# Redesigning a minibinder against hypoxanthine phosphoribosyltransferase

Our target is hypoxanthine phosphoribosyltransferase from the Bacteroidota/Chlorobiota group.

Target sequence: MHKIDSIEKDVVIVGAEKFVTLFNEETIQRRVKEMAAQISEDYKGKTPVFIGVLNGAFIFLSDLIKEVKSDCEIDFFKLSSYGDEKISSGNVKLLKELNCDVSGRDIIIVEDIVDSGLSIKFIEELFSRHTPASMKVCALLVKPNSLKYEVKIDYIGFNIPSKFVIGYGLDYAQKFRNLKNIYVLSE

Starting binder: RSPYEDFFETFAMFMKDLLENGDYEDLRELMKFLAPSDIKEIAKYFGMTEEEMEELFEEIMEEENQ

Backbone model:
Amino acid sequence: MHKIDSIEKDVVIVGAEKFVTLFNEETIQRRVKEMAAQISEDYKGKTPVFIGVLNGAFIFLSDLIKEVKSDCEIDFFKLSSYGDEKISSGNVKLLKELNCDVSGRDIIIVEDIVDSGLSIKFIEELFSRHTPASMKVCALLVKPNSLKYEVKIDYIGFNIPSKFVIGYGLDYAQKFRNLKNIYVLSE
Amino acid sequence: RSPYEDFFETFAMFMKDLLENGDYEDLRELMKFLAPSDIKEIAKYFGMTEEEMEELFEEIMEEENQ
């Protein structure tokens, strides 16, 4: 049931910056269920490997796979911040040493947000050298006006304007990932 | 060819293009795929010492901080 009213959006204040709700939890979960249903139909009779790009995709991936109705496998990339002493010493080799061999497998790369498309382009080039049976991209958010690379995104949650967003796994200085809504930077 | 060689060849290819174009924002995004232990291998693709490559990476990251 769609509600029309004049209720102000929830607001998150970070210093001098104001963030307003872009997608609430209900809207996000409804879309995630729709995406999972489409993936389940497309991969009927197959066992895809979902590969999440961490840290940002972890909540989306978790919610997504709970709604997939077929057998699947899960693996992860963990991205780091080069030069960050808290991170750089401990989590070193996940990307290069995936727990699964991608050769001959049906791969679904899962991202929280696609901005320039560089990360997707790099991952596609890397995996293509290992002859997967198929490779598709599932992204919760896409900024179509920020794309710099020609990439195909097979499952899109929402197209959004080229503005800064937080929540639902998306961070601002490693904080706010645990917010249930997605918020966009307001003027 | 080993997964390590495929990774480093792919990374070096992207990094060279981004360096030539001065795309430092994209370089910082690409560097998220590296661990500190990878610097020695990447340096070989550029004819640099490990220390020289580390200094380059630090300069690229410092540009983000203005």
């Amino acid at each position: 049931m769609h509600k029309i009213d004049s209720i102000e959006k929830d607001v998150v204040i970070v210093g001098a910056e104001k963030f307003v709700t872009l997608f609430n939890e209900e809207t996000i979960q409804r879309r995630v269920k729709e995406m999972a249903a489409q993936i389940s139909e497309d991969y009927k009779g197959k066992t895809p490997v979902f590969i999440g790009v961490l840290n940002g995709a972890f909540i989306f991936l978790s919610d997504l796979i709970k709604e997939v109705k077929s057998d699947c496998e899960i693996d992860f990339f963990k991205l780091s911040s080069y030069g960050d002493e808290k991170i750089s010493s401990g989590n070193v080799k996940l990307l290069k040493e995936l727990n699964c061999d991608v050769s001959g497998r049906d791969i679904i790369i899962v991202e929280d947000i696609v901005d320039s498309g560089l990360s997707i382009k790099f991952i596609e080039e890397l995996f293509s050298r290992h002859t997967p049976a198929s490779m598709k991209v599932c992204a919760l958010l896409v900024k179509p006006n920020s794309l710099k690379y020609e990439v195909k995104i097979d499952y899109i949650g929402f197209n959004i304007p080229s503005k800064f967003v937080i929540g639902y796994g998306l961070d601002y200085a490693q904080k706010f990932r645990n917010l249930k809504n997605i918020y966009v930077l307001s003027e | 060819r080993s997964p390590y060689e495929d990774f480093f060849e792919t990374f070096a290819m992207f990094m060279k293009d981004l360096l030539e174009n001065g795309d430092y924002e994209d370089l910082r995004e690409l560097m998220k795929f590296l661990a500190p232990s990878d610097i020695k291998e990447i340096a070989k693709y550029f004819g640099m010492t490990e220390e020289e490559m580390e200094e380059l990476f630090e300069e690229i990251m410092e540009e983000e901080n203005q």

Every structure and outcome here is a computed prediction, untested by experiment.

## P3L, K32G and P36E

In this model, these swaps appear to leave the binder no better or worse at binding the target. On the binder's first helix, Pro3 touches only the target's His130, while leucine also reaches Leu98, Leu126 and Phe127. Gly32 moves a backbone hydrogen bond from the target's Ser80 to Ser81, and Glu36 lies against Tyr82 where proline met Ser88. Contacts lost along the binder's second helix may offset any gain. We keep the starting design.

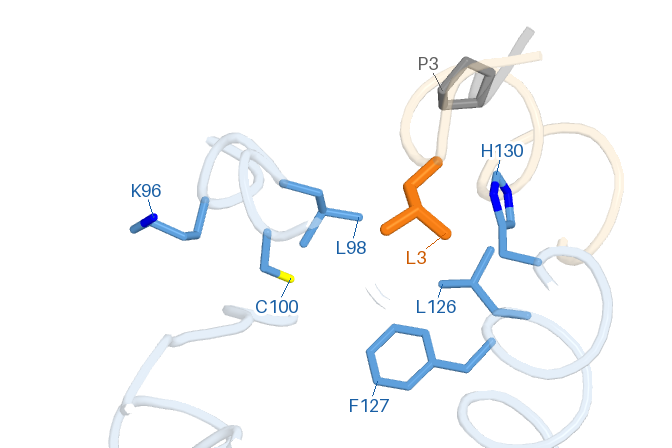
P3L near the target's Leu98, Leu126, Phe127 and His130, with the old side chain gray, the new one orange and target residues blue. Only one of the repeated predictions is pictured each time, with dashes for its possible hydrogen bonds; some don't hold up in repeat predictions, and the text doesn't count them.

## D6S, D26A and P36E

This trio is predicted to give a looser binder than the running best. Ser6 keeps the hydrogen bond to the target's His130 but leaves Arg129. Asp26, on the second helix, has a salt bridge to the target's Lys148 and a hydrogen bond to Tyr149, and alanine can make neither. Glu36 only grazes the target, and the binder shifts. We can't single out a cause.

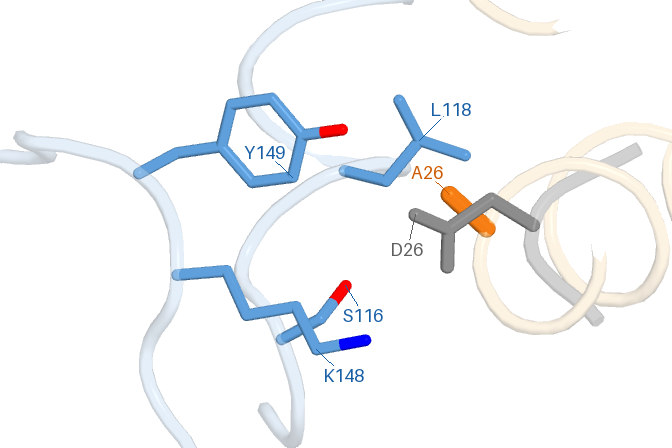
D26A beside the target's Leu118, Lys148 and Tyr149.

## R1K, E9L and L30F

With these swaps, the binder likely ranks far below the running best. No reliable bound structure emerges, so we reason from the old contacts. Lys1 preserves a positive charge that sat near the target's Arg129. Leu9 cannot replace glutamate's salt bridge to that arginine, and a ring at position 30 may crowd the target's Phe122, where leucine rested.

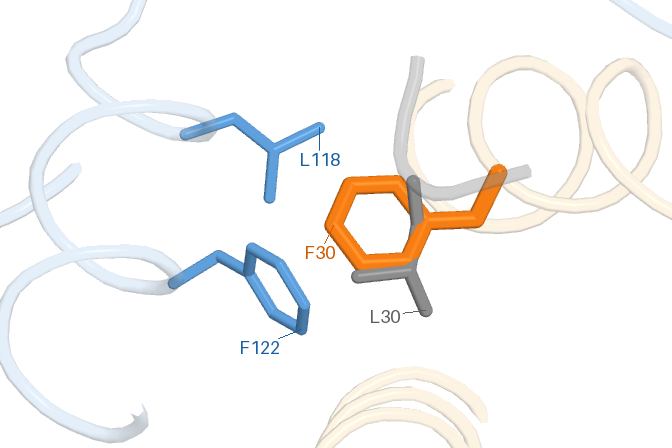
L30F near the target's Leu118 and Phe122.

## E29D, F33K and P36K

The model suggests that this design is much worse at binding, and again cannot place it with confidence. The binder's Phe33 normally nestles among the target's Leu79, Ser119, Phe122 and Ile123, a largely greasy site that should suit lysine's charge poorly. Asp29 may be too short for glutamate's hydrogen bonds to the target's Ser116 and Ser119, and Lys36 replaces the proline that met Ser88.

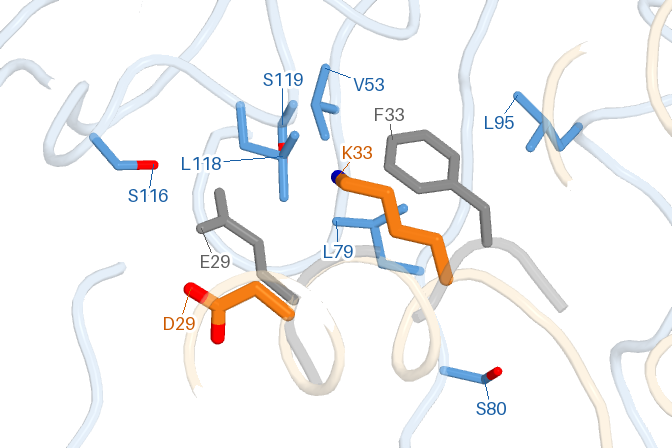
F33K and E29D laid onto the earlier design's pose, near the target's Leu79, Ser116 and Ser119.

## Y4M, F33Q and F57M

Consider these three: predicted to be far looser than the running best. Gln33 touches the target's Leu79 and makes a backbone hydrogen bond with Ser80, but lacks the ring's contacts with Ser119, Phe122 and Ile123. The binder's Leu30 also leaves Phe122. Met4 gives up tyrosine's contact with the target's Lys96, while Met57 still meets Tyr82. The thinner hydrophobic packing is a plausible cause.

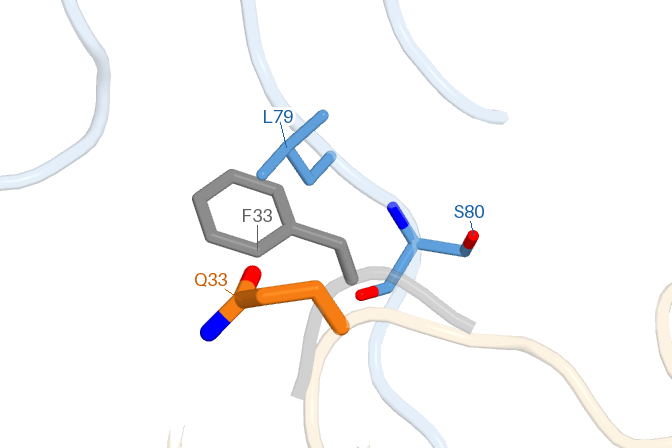
F33Q by the target's Leu79 and Ser80, with the old binder laid onto the new pose.

## Y4R, T10V and P36D

Carrying these swaps, the binder is expected to fall well below the running best. Val10, on the first helix, keeps threonine's packing against the target's Phe122, Glu125 and Leu126, and touches Arg129 without the old hydrogen bond. Arg4 merely brushes the target's Lys96, perhaps because like charges repel, and Asp36 finds no lasting partner. The binder shifts, losing its backbone hydrogen bond from Lys32 to the target's Ser80.

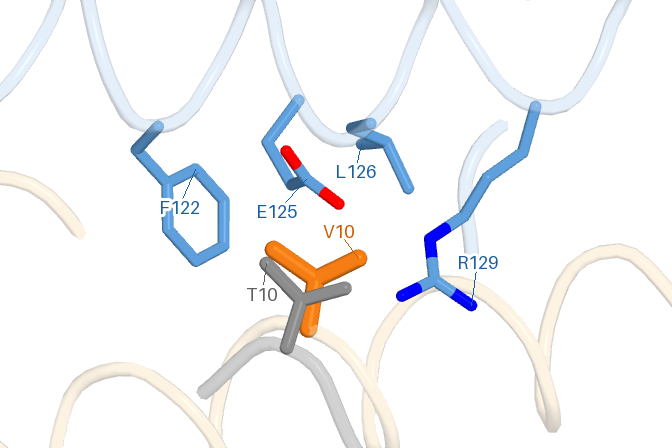
T10V among the target's Phe122, Glu125, Leu126 and Arg129.

## D26E, L34Q and E58I

In this model, the swaps seem to leave the binder much poorer at binding. Glu26 retains the salt bridge to the target's Lys148 but loses aspartate's contacts with Leu118 and Tyr149, so the same charge on a longer arm fits differently. Gln34, in the loop after the second helix, loses a backbone hydrogen bond to the target's Ser80. Position 58 has no stable target contact either way.

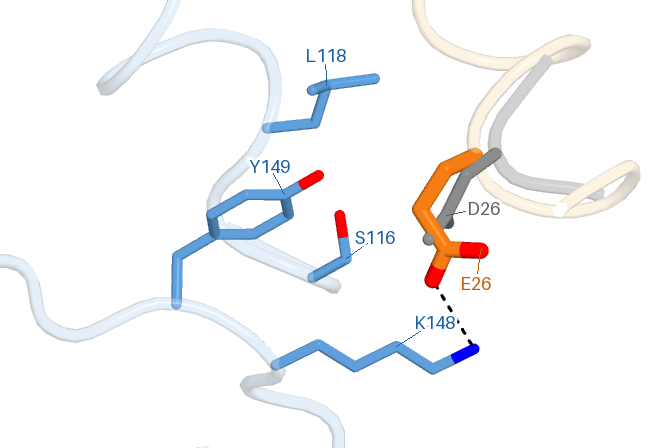
D26E near the target's Leu118, Lys148 and Tyr149.

## E9R, M31R and D38N

This combination is computed to be far looser than the running best, with no dependable binding position. Arg9 turns a salt bridge with the target's Arg129 into a likely repulsion. Arg31 puts a charge where methionine lay against the target's Tyr82, and Asn38, on the third helix, removes the charge that paired with Lys96. Any of these could contribute. The starting design is still our running best.

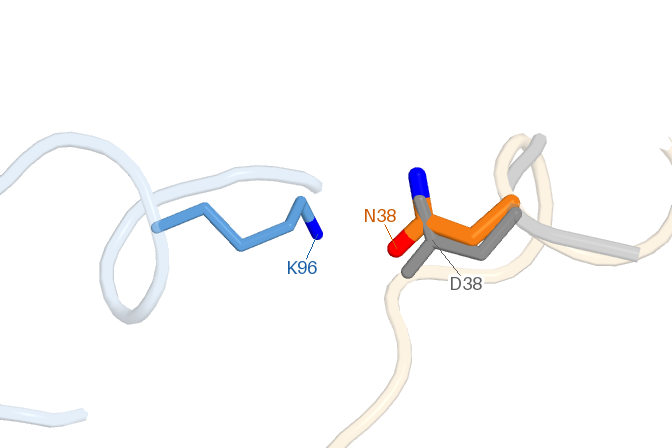
D38N laid onto the earlier design's pose, beside the target's Lys96.

## Y4L, T10V and E58R

With this set, the binder likely ranks above the running best. Val10 again trades threonine's hydrogen bond for nonpolar contact, among the target's Phe122, Glu125, Leu126 and Arg129. Leu4 leaves the target's Lys96 and just skims Leu94, while Arg58 has no regular partner. The binder shifts, bringing its Phe7, Leu18 and Lys32 against the target's Phe77, Leu118 and Leu54, respectively.

That new packing may help, but T10V also appeared in a much weaker predicted binder, so we can't credit valine alone. All three swaps carry forward into a new running best.

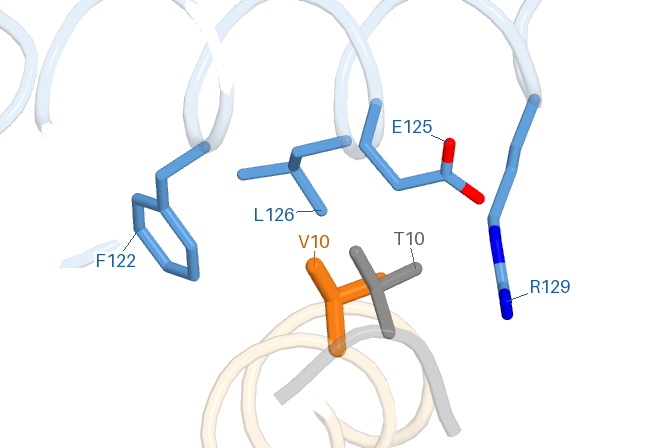
T10V and the target's Phe122, Glu125, Leu126 and Arg129.

## E9K, D26N and L30Y

In the model, this binder appears far worse at binding, and no trustworthy pose emerges. Lys9 and Asn26 remove the acids that paired with the target's Arg129 and Lys148, while Tyr30 adds bulk where leucine met Phe122. Every swap at Glu9 so far has come with an unresolved pose, which suggests its charge matters, though it has never changed alone.

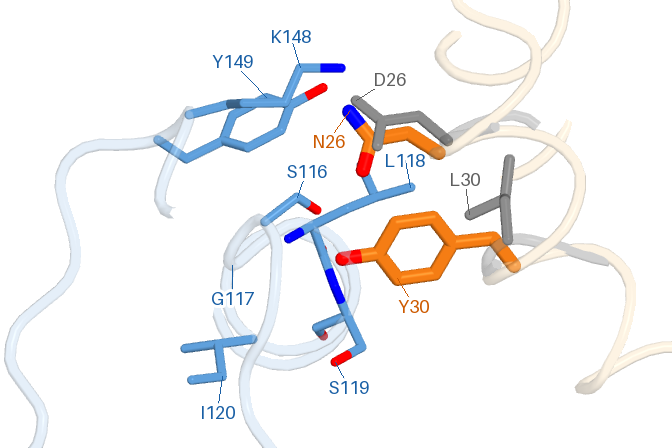
D26N and L30Y laid onto the earlier design's pose, near the target's Leu118, Lys148 and Tyr149.

## L4Y, F33M and E63K

Take these together: expected to be much looser than the running best. In that design, Phe33 sits among the target's Val53, Leu54, Phe77, Ser119, Phe122 and Ile123. Methionine keeps Ser119 and Phe122 and picks up Leu79 as the binder shifts, but loses the rest. The restored Tyr4 hardly reaches the target, and position 63 stays out of contact. Being hydrophobic may not suffice at position 33; the ring's shape seems to count.

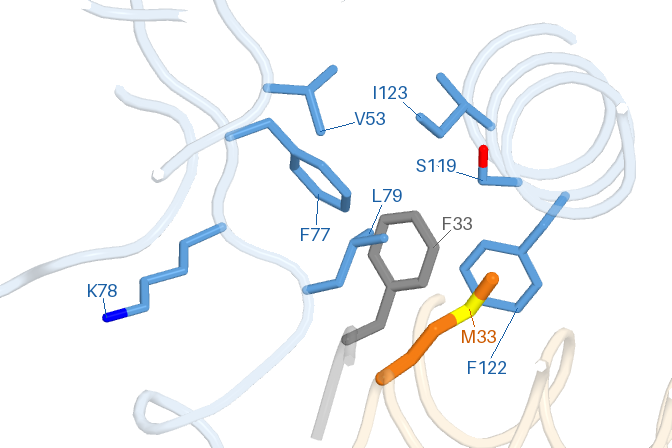
F33M among the target's Val53, Phe77, Leu79, Phe122 and Ile123.

## D6S, K16R and K32G

With these changes, the binder likely stands alongside the running best. Ser6 gives up aspartate's salt bridge to the target's Arg129, but keeps the hydrogen bond to His130 and rests against it. Gly32 exchanges contact with the target's Leu54 for a backbone hydrogen bond to Ser81, and position 16 stays off the interface. Gains and losses may balance, and nothing carries forward.

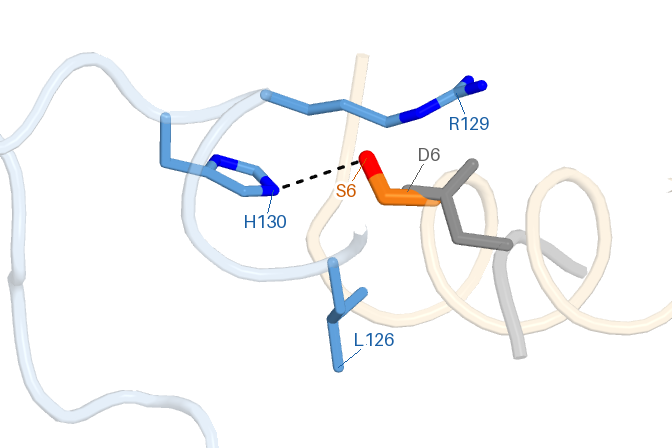
D6S beside the target's Arg129 and His130.

## F8H, L34F and D38E

In the model, this design binds about as well as the running best, which we keep. Position 8 has no steady target contact before or after. Phe34 loses leucine's glancing touch on the target's Lys96, and Glu38 loses aspartate's salt bridge to it. That bridge therefore looks dispensable in this setting.

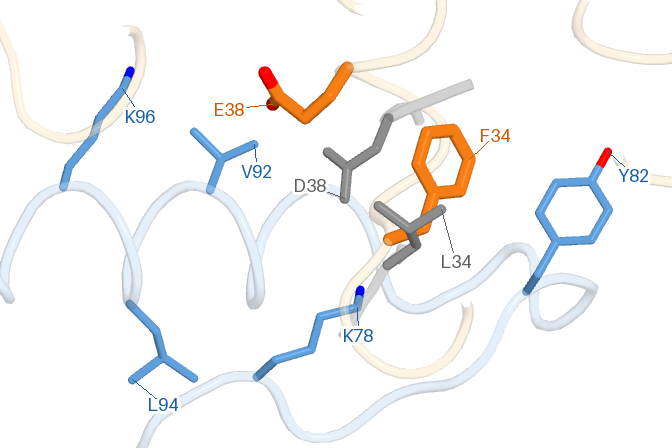
D38E and L34F near the target's Tyr82, Leu94 and Lys96.

## F8I, D26A and K32G

This group is probably indistinguishable from the running best, so that design stays. Ile8 remains off the interface, and Gly32 leaves the target's Leu54, only brushing Ser80. Ala26 again forfeits the bonds to the target's Lys148 and Tyr149, but as the binder shifts, its Glu25 pairs with Lys148. That may compensate, although the binder's Asp23 did likewise in the earlier D26A design without rescuing it.

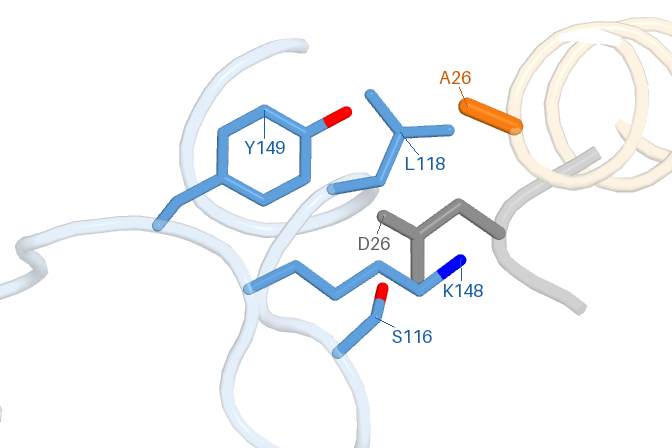
D26A near the target's Ser116, Leu118, Lys148 and Tyr149.

## S2T, P3L and D6S

With this trio, the binder is predicted to rank above the running best. Leu3 extends proline's contact with the target's His130 to Leu98, Leu126 and Phe127, a patch well suited to a greasy side chain. Ser6 drops the salt bridge to Arg129 while holding His130, which Thr2 now grazes. The binder's Glu29 gains a hydrogen bond to the target's Ser116.

P3L and D6S each appeared earlier without a predicted gain, so the benefit may depend on their company. All three swaps carry forward.

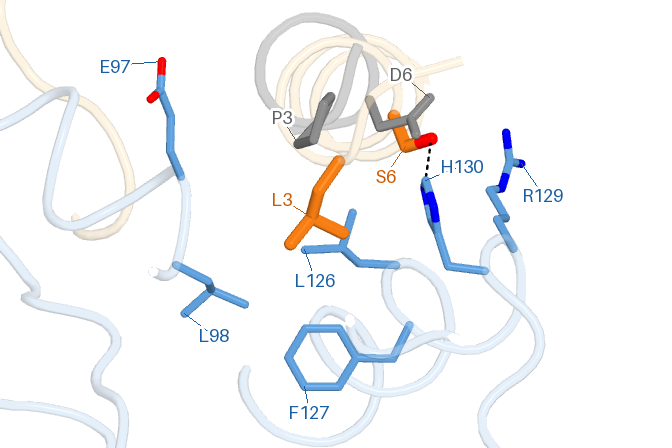
P3L and D6S by the target's Leu98, Leu126, Phe127, Arg129 and His130.

## The resulting design

The overall best carries S2T, P3L, Y4L, D6S, T10V and E58R. It is predicted to bind far better than the start, with a confidently modelled interface.

Final binder: RTLLESFFEVFAMFMKDLLENGDYEDLRELMKFLAPSDIKEIAKYFGMTEEEMEELFREIMEEENQ

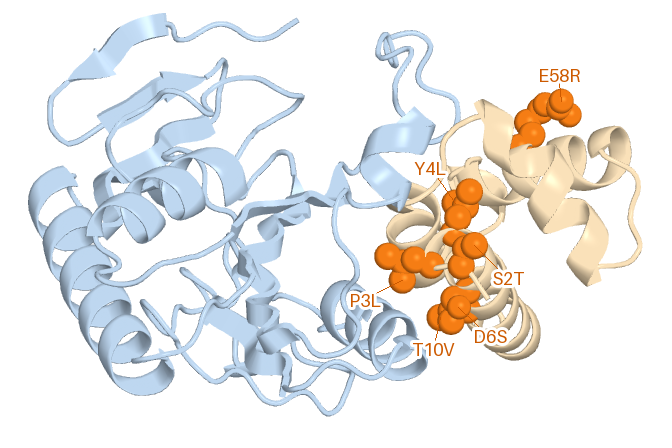
The whole final complex, with the target pale blue, the binder pale orange and side chains that differ from the start as orange spheres.

## What this target wants

The predictions favor hydrophobic cover along the target's helix from Leu118 to His130. The binder's Phe7, Val10, Phe11, Phe14, Leu30 and Phe33 gather around the target's Phe122, while Leu3 covers the patch by Leu126 and Phe127. Farther along, the binder's Met31, Ile39 and Phe57 meet the target's loop residue Tyr82.

Around that core, they favor an acid at binder position 9 for the target's Arg129, and a small hydrogen-bonding side chain at 6 for His130. Asp26 suits the target's Lys148 and Tyr149, though it can sometimes be spared, and Glu29 reaches Ser116.

They argue against replacing the ring at 33, removing the acid at 9, or putting an aromatic at 30. These swaps always came with others, and those at 30 always with one at 9, so each warning is an inference. Positions 8, 16 and 32 look more forgiving.